User: The target is a bacterial HicA family toxin from a type II toxin-antitoxin system: MKSYSSREVIKALQADGWYQVNVVGSHHQFKHPTKKGRVTVKHPDKDIPRKTLDSIERQSGLRFR

The starting binder is an antibody Fv: VH: QVQLVQSGAEVKKPGASVKVSCKASGYTFTDYSMNWVRQAPGQGLEWMGNILIIIGYTNYNEKFKNRVTMTRDTSTSTVYMELSSLRSEDTAVYYCARWGQKGFAYWGQGTLVTVSS VL: DIVMTQSPDSLAVSLGERATINCKSSQSDGDSSSASPFLTWYQQKPGQPPKLLIYWASNRASGVPDRFSGSGSGTDFTLTISSLQAEDVAVYYCQNRYSDLWTFGGGTKVEIK

This is the structural model for those sequences.
């Protein structure tokens, strides 16, 4: 499994149409114009744990393989 | 300024494959997706699929899913679209186009692919 | 999954008159409180790539004359050219996104009557 930084995850979200709506501490929150819910990414983070990346996949519908 | 420059025209026989390139410049390549759209002579626009550059994630139109592959090379800022098992109905101009939240604002010049026996 | 139906297939309009092009999607793209964030209109002239005209259903792209306007929501959308000019002779396409897949309408050819 490839590891991903928070910067790479945020770029992927934005390329899919997610946009930042809030920052609470180091947690960046994103919404999508037609997908429900929010995606939260801790940033900066050089190496997002696989369990956290799995949660982002479920929230966003993207795959980070 | 944003530019998308595609590879040149191709003539292919039925059953062959074609690989069209799209070289991007003037922006941060990894920040966006790249889309492929084709247009047969005298016909409308048909979206084929896209690739999210930073992670390589692809979405394909079901019509092409078994015959199309989209890849990218971040070191050269280039996207590739390969279409296999070519038929005469695949004769078309193939465009790359960047989506940047506000529609497909930037298009390549188009690549004519002619499939004839 | 989504079908984008444009009407009419072709339209002849006198110079200076209003041209109206309709686009209907087979499904709504979601939240009724949001603008239609993927509904897009393009103009295409022979031998050229499509040119972006309208994004988010109603926002003009940079450099597009204000005689072009987009409207509608849900499943029904309209492109209007308030006073047709000779340079507006082209084919017009709507486009939308559903489930990460993009779909174009069949196109509407606009000509001078």
């Amino acid at each position: 499994m490839k590891s991903y930084s928070s910067r790479e995850v945020i770029k992927a979200l934005q390329a899919d149409g997610w946009y930042q709506v809030n920052v609470v501490g180091s947690h960046h929150q994103f919404k999508h114009p037609t997908k429900k819910g929010r995606v939260t990414v801790k940033h900066p983070d050089k190496d997002i744990p696989r369990k956290t990346l799995d949660s982002i996949e479920r929230q966003s519908g993207l795959r980070f393989r | 300024q944003v530019q998308l420059v595609q590879s040149g025209a191709e003539v292919k026989k039925p059953g062959a494959s074609v690989k069209v390139s799209c070289k991007a410049s003037g922006y941060t390549f990894t920040d966006y997706s790249m889309n492929w759209v084709r247009q047969a002579p005298g016909q409308g626009l048909e979206w084929m699929g896209n690739i999210l550059i930073i992670i390589g994630y692809t979405n394909y139109n079901e019509k092409f899913k078994n015959r199309v592959t989209m890849t990218r090379d971040t070191s050269t800022s280039t996207v590739y679209m390969e279409l296999s098992s070519l038929r005469s109905e695949d004769t078309a101009v193939y465009y790359c186009a960047r989506w940047g939240q506000k529609g497909f604002a930037y298009w390549g010049q188009g690549t004519l692919v002619t499939v004839s026996s | 999954d989504i079908v984008m139906t444009q009407s009419p297939d072709s339209l002849a309009v006198s110079l200076g008159e209003r041209a109206t092009i309709n686009c209907k999607s087979s499904q709504s793209d979601g939240d009724s409180s949001s603008a239609s964030p993927f509904l897009t209109w393009y103009q295409q002239k022979p031998g050229q790539p499509p040119k972006l005209l309208i994004y988010w259903a109603s926002n003009r792209a940079s450099g597009v004359p204000d005689r072009f306007s987009g409207s509608g929501s849900g499943t029904d959308f309209t492109l209007t050219i308030s006073s047709l000019q000779a340079e507006d002779v082209a084919v017009y396409y709507c486009q939308n996104r559903y489930s990460d897949l993009w779909t174009f309408g069949g196109g509407t050819k606009v000509e001078i009557k």

Where does it sit?

Advisor: It covers a helical stretch from Arg7 to Asp16, strand residues including Gly17 and Tyr19, the His32 to Lys36 loop, and a patch around Tyr4, Leu62 and Phe64. Target residues have no prefix, H: and L: mark the heavy and light chains, and numbering is sequential along each chain. All structures and outcomes here are model predictions, untested by experiment. Each round is compared with the reference, the best design so far.

User: What does H:Gly56Ser/L:Pro37Arg do?

Advisor: The pair is computed to be favorable and becomes the reference. In CDR-L1, proline lies against Pro33 and Thr34, whereas arginine spans Pro33 and Tyr19, where its long side chain may suit the aromatic ring. Position H:56 has no lasting contact either way. H:Asp31 also switches its salt bridge from Lys11 to Arg7. Neither mutation can be credited alone.

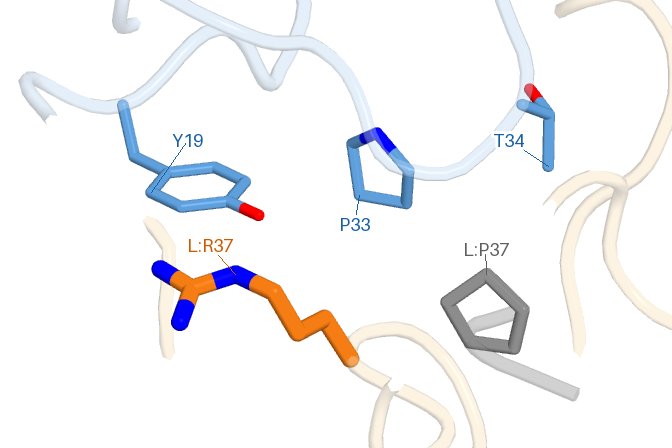
L:Pro37Arg beside Tyr19, Pro33 and Thr34, with the old side chain gray, the new one orange and target residues blue. Here and below, any dashes link polar atoms that lie close in one sampled model; a bond that most other predictions lack is treated as absent in the text.

User: And H:Trp99Thr?

Advisor: This is computed to be strongly unfavorable. The CDR-H3 tryptophan rests on Ala15 and Gly17, and with threonine the binder cannot be placed reliably. Such small target residues probably leave room that takes a broad ring to fill.

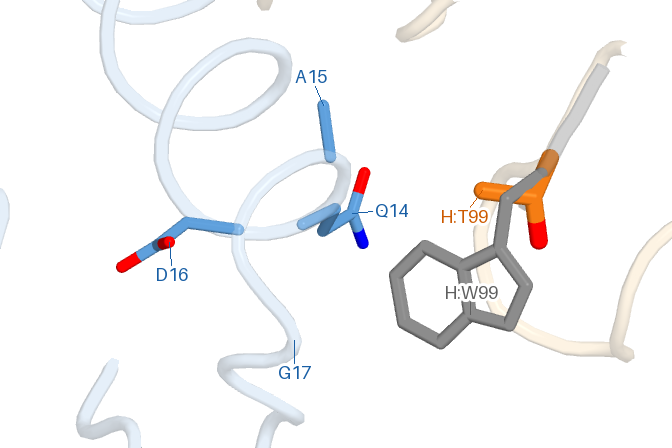
H:Trp99Thr with Gln14, Ala15, Asp16 and Gly17.

User: What about H:Ser33Ala/L:Gly30Tyr?

Advisor: These are computed to be favorable, and both carry forward. Position H:33 only grazes Ala15, before and after. L:Gly30 merely brushes Pro33 and Thr34, but tyrosine lies along Thr34 and Lys36 and forms a backbone-to-backbone hydrogen bond with Pro33. L:Asp29 and L:Tyr98 also gain contact with that loop. Fuller loop coverage is a plausible cause, though the alanine may contribute.

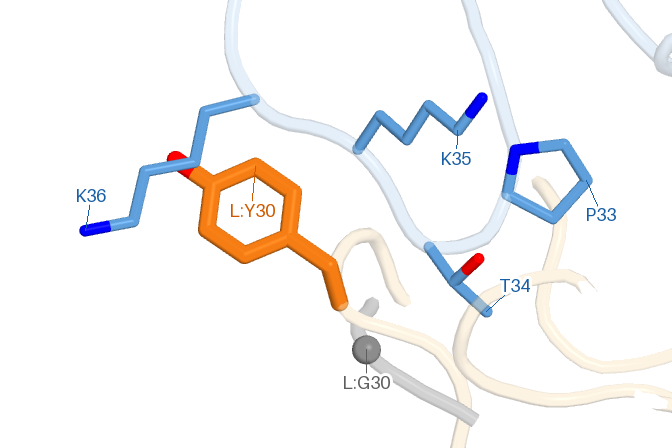
L:Gly30Tyr with Pro33, Thr34, Lys35 and Lys36.

User: How does H:Gln101Phe/L:Phe38Ile fare?

Advisor: It is computed to be highly unfavorable. H:Gln101 hydrogen-bonds to the backbone of Gln14 and Trp18; phenylalanine touches Gln14, Ala15 and Gly17 but cannot make those bonds. In CDR-L1, L:Phe38 covers Gly17, His32 and Pro33, while isoleucine reaches only Pro33 and Thr34. Either loss could matter.

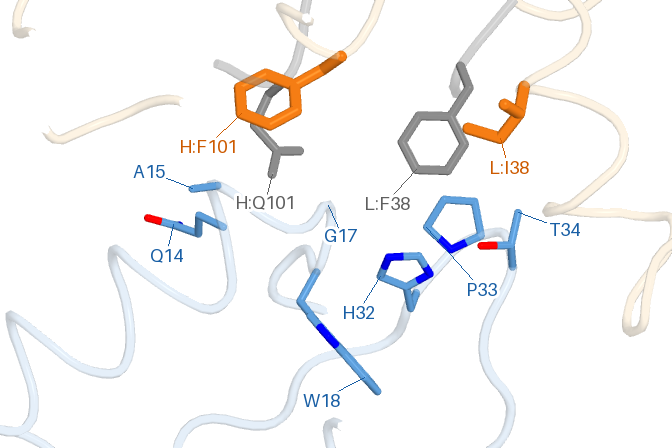
H:Gln101Phe/L:Phe38Ile with Gln14, Ala15, Gly17, Trp18, His32, Pro33 and Thr34.

User: What happens with H:Gln101Pro/L:Tyr30Gly?

Advisor: The effect is computed to be strongly unfavorable. Proline gives up the glutamine's hydrogen bonds and holds no contact. Glycine loses the bond to Pro33 and the contact with Lys36, just skimming Thr34. Two parts of the interface seem to loosen together.

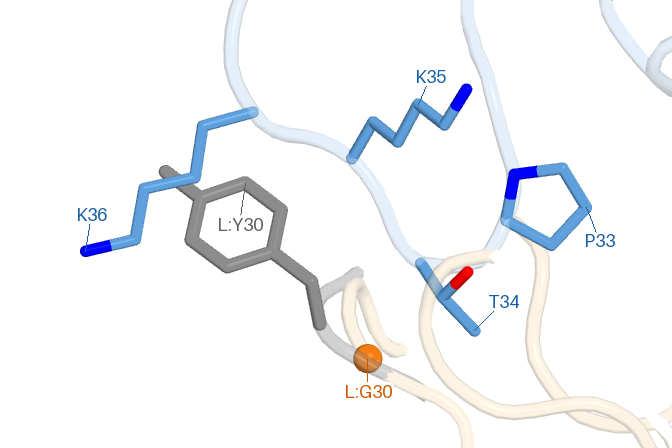
L:Tyr30Gly with Pro33, Thr34, Lys35 and Lys36.

User: And H:Tyr57Arg/H:Gln101Leu?

Advisor: This round is computed to be very unfavorable. In CDR-H2, arginine keeps the tyrosine's hydrogen bond to the Gly61 backbone and its Leu62 contact, but loses Arg63 and brings positive charge near Lys35. Leucine touches Gln14 without the glutamine's hydrogen bonds. Repulsion and lost bonding may both contribute.

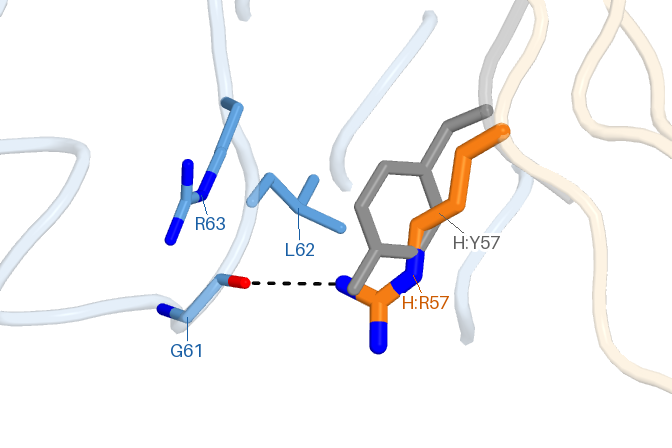
H:Tyr57Arg with Gly61, Leu62 and Arg63.

User: What does H:Asp31Ile do?

Advisor: On its own, it is computed to be strongly unfavorable. The CDR-H1 aspartate forms a salt bridge with Arg7 and leans on Lys11. Isoleucine keeps only the Lys11 contact, which suggests this basic side of the helix needs an acidic partner.

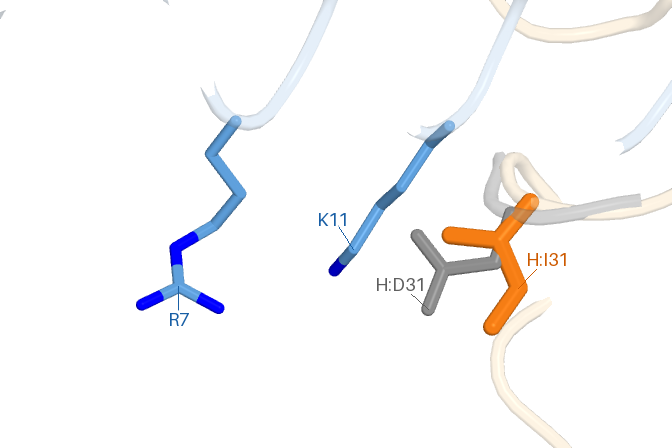
H:Asp31Ile with Arg7 and Lys11.

User: How about H:Ile54Tyr/H:Ile55Val?

Advisor: Together they are computed to be highly unfavorable. At H:54, tyrosine gains a hydrogen bond to Glu8 and contact with Tyr4, but leaves Ala12. H:Ile55 nestles among Tyr4, Ala12, Leu62 and Phe64, of which the shorter valine reaches only Phe64. The new bond apparently cannot offset a poorer fit to this hydrophobic patch.

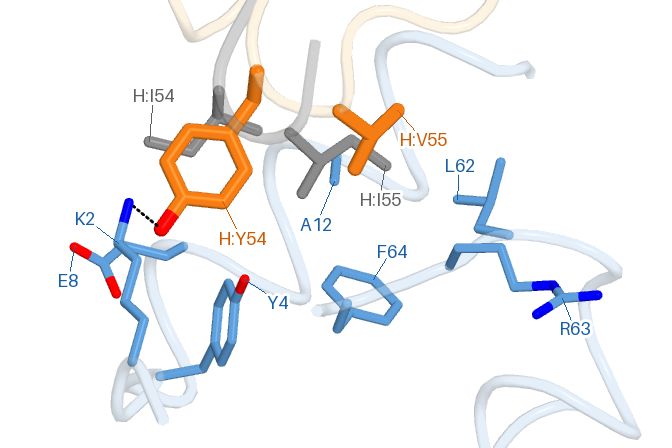
H:Ile54Tyr/H:Ile55Val with Lys2, Tyr4, Glu8, Ala12, Leu62, Arg63 and Phe64.

User: And H:Tyr57Asn?

Advisor: It is computed to be favorable and joins the reference. Asparagine gives up the tyrosine's contacts with Gly61 and Leu62, stays against Arg63 and hydrogen-bonds to that residue's backbone. L:Ser99 also gains a backbone hydrogen bond to Thr34, although L:Arg97 now lies near the like-charged Lys35. A compact polar side chain may let the binder settle better.

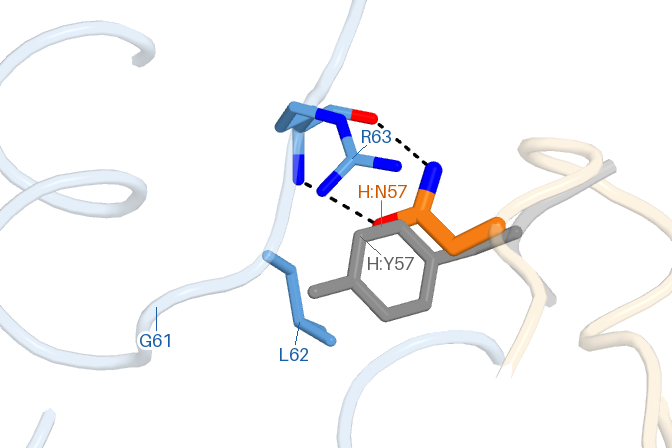
H:Tyr57Asn with Gly61, Leu62 and Arg63.

User: What comes of L:Ser34Asp/L:Arg97Phe?

Advisor: The combination is computed to be unfavorable. At L:34, aspartate exchanges the serine's Pro33 contact for a hydrogen bond and contact with Tyr19. In CDR-L3, L:Arg97 forms a salt bridge with Asp16 and hydrogen-bonds to its backbone, whereas phenylalanine only brushes Asp16 and His32. Losing that pairing likely outweighs any gain at Tyr19.

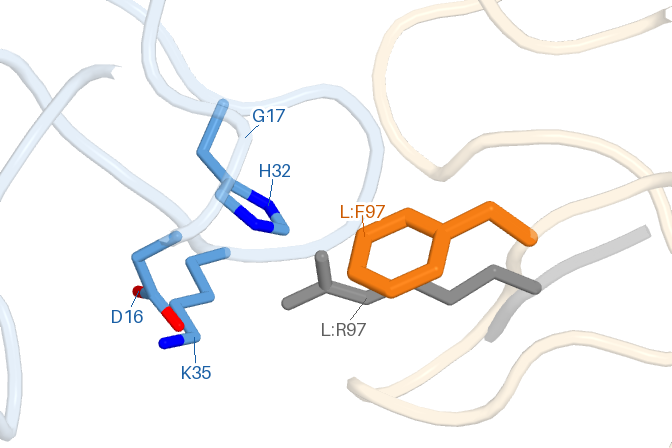
L:Arg97Phe with Asp16, Gly17, His32 and Lys35.

User: And L:Asp29Asn/L:Arg37Gln?

Advisor: This too is computed to be unfavorable. Position L:29 shifts from Pro33 to Thr34, and glutamine retains neither of the arginine's contacts with Tyr19 and Pro33. L:Ser34 also slips off Pro33. That supports a role for L:Arg37 without isolating it.

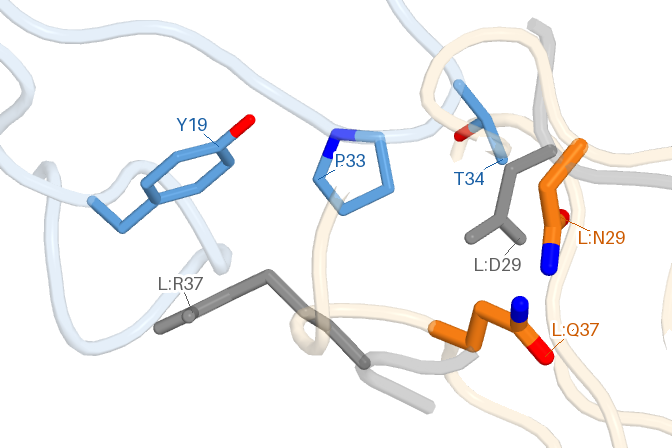
L:Asp29Asn/L:Arg37Gln with Tyr19, Pro33 and Thr34.

User: What about H:Asp31Glu/L:Asp100Trp?

Advisor: The pair is computed to be strongly unfavorable. Glutamate keeps the Arg7 salt bridge and adds another with Lys11. In CDR-L3, L:Asp100 pairs with Lys35, despite sitting near the acidic Asp16, while tryptophan finds no stable contact. The tryptophan is the likelier cause, though glutamate is never tried alone.

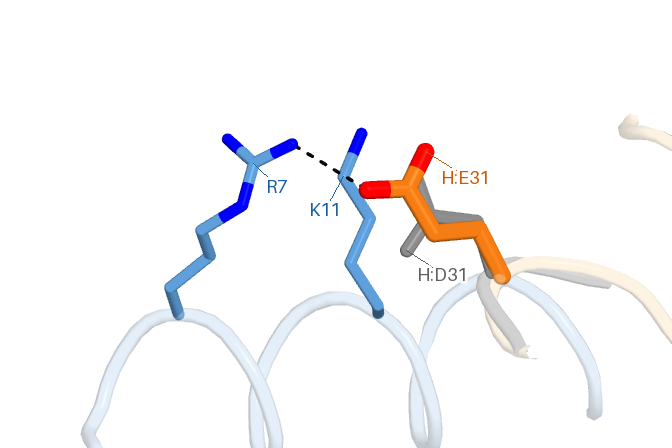
H:Asp31Glu with Arg7 and Lys11.

User: How does H:Gln101Pro/L:Phe38Leu do?

Advisor: It is computed to be unfavorable. Proline again forfeits the hydrogen bonds to Gln14 and Trp18. Leucine, like isoleucine earlier, meets Pro33 and Thr34 but leaves Gly17 and His32, perhaps because it lacks the ring's breadth. The two effects cannot be separated.

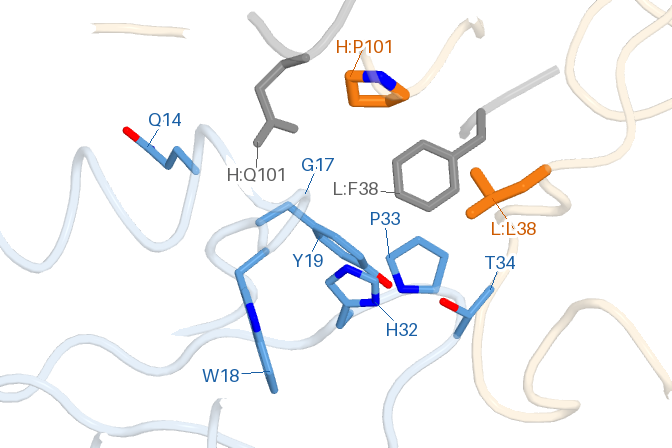
H:Gln101Pro/L:Phe38Leu with Gln14, Gly17, Trp18, Tyr19, His32, Pro33 and Thr34.

User: And L:Arg97Asn?

Advisor: This single mutation is computed to be highly unfavorable. Asparagine loses both the salt bridge and the backbone hydrogen bond to Asp16, with nothing in their place. The bond from L:Tyr30 to Pro33 disappears too. Arginine's reach and charge appear to be worth its closeness to Lys35.

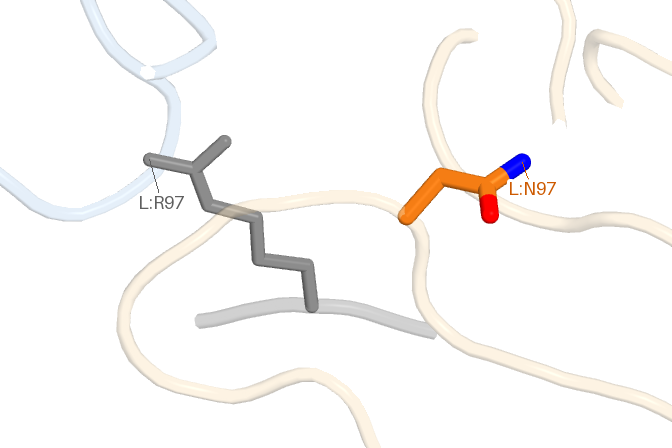
L:Arg97Asn, with the old binder laid onto the new pose and no target residue near enough to draw.

User: What does H:Ile55Asn/L:Ser99Arg do?

Advisor: It is computed to be very unfavorable. Asparagine hydrogen-bonds to the Arg63 backbone but abandons the isoleucine's contacts with Tyr4, Ala12, Leu62 and Phe64. At L:99, arginine keeps the serine's backbone hydrogen bond to Thr34. The uncovered hydrophobic patch is the more likely explanation.

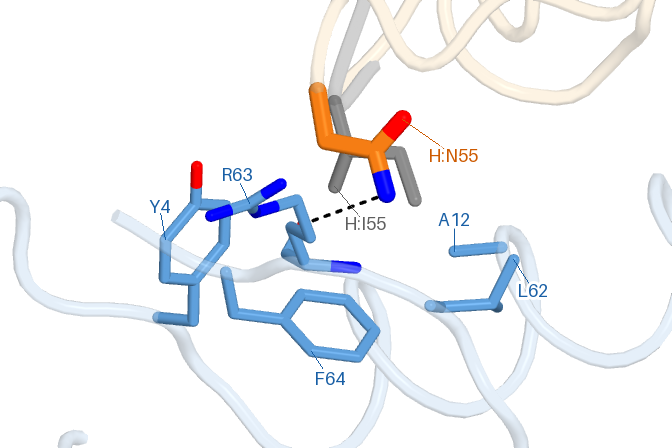
H:Ile55Asn with Tyr4, Ala12, Leu62, Arg63 and Phe64.

User: Which design comes out best overall?

Advisor: The one combining H:Ser33Ala/H:Gly56Ser/H:Tyr57Asn/L:Gly30Tyr/L:Pro37Arg. It is computed to be far more favorable than the start, with a confidently predicted interface. Its sequence is: VH: QVQLVQSGAEVKKPGASVKVSCKASGYTFTDYAMNWVRQAPGQGLEWMGNILIIISNTNYNEKFKNRVTMTRDTSTSTVYMELSSLRSEDTAVYYCARWGQKGFAYWGQGTLVTVSS VL: DIVMTQSPDSLAVSLGERATINCKSSQSDYDSSSASRFLTWYQQKPGQPPKLLIYWASNRASGVPDRFSGSGSGTDFTLTISSLQAEDVAVYYCQNRYSDLWTFGGGTKVEIK

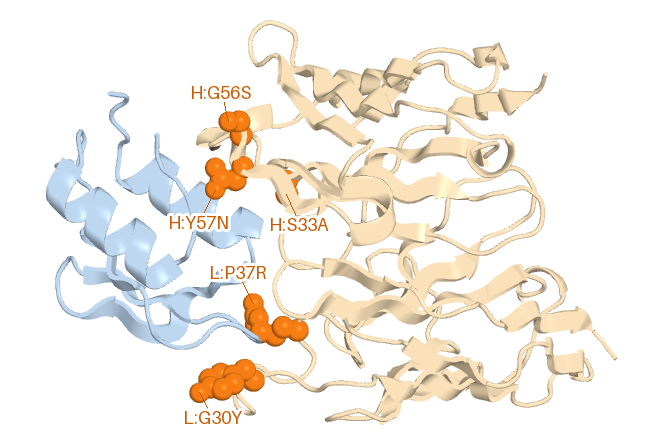
The final complex, with the target pale blue, the binder pale orange and side chains that differ from the start as orange spheres.

User: So what does this target want from a binder?

Advisor: The predictions favor an acid at H:31 facing Arg7, arginine at L:97 pairing with Asp16, tryptophan at H:99 over Ala15 and Gly17, and a small polar asparagine at H:57 beside Arg63. Single mutations support each of these.

On the weaker evidence of paired mutations, they favor isoleucines at H:54 and H:55 against Ala12 and the hydrophobic patch, and glutamine at H:101 for the Gln14 and Trp18 backbone. Around the Pro33 loop, they prefer tyrosine at L:30, arginine at L:37, phenylalanine at L:38 and aspartate at L:100 for Lys35.

They argue against removing those charge pairs, shrinking the aromatic rings at H:99, L:30 and L:38, or trading snug hydrophobic contact for a new hydrogen bond at H:54 or H:55.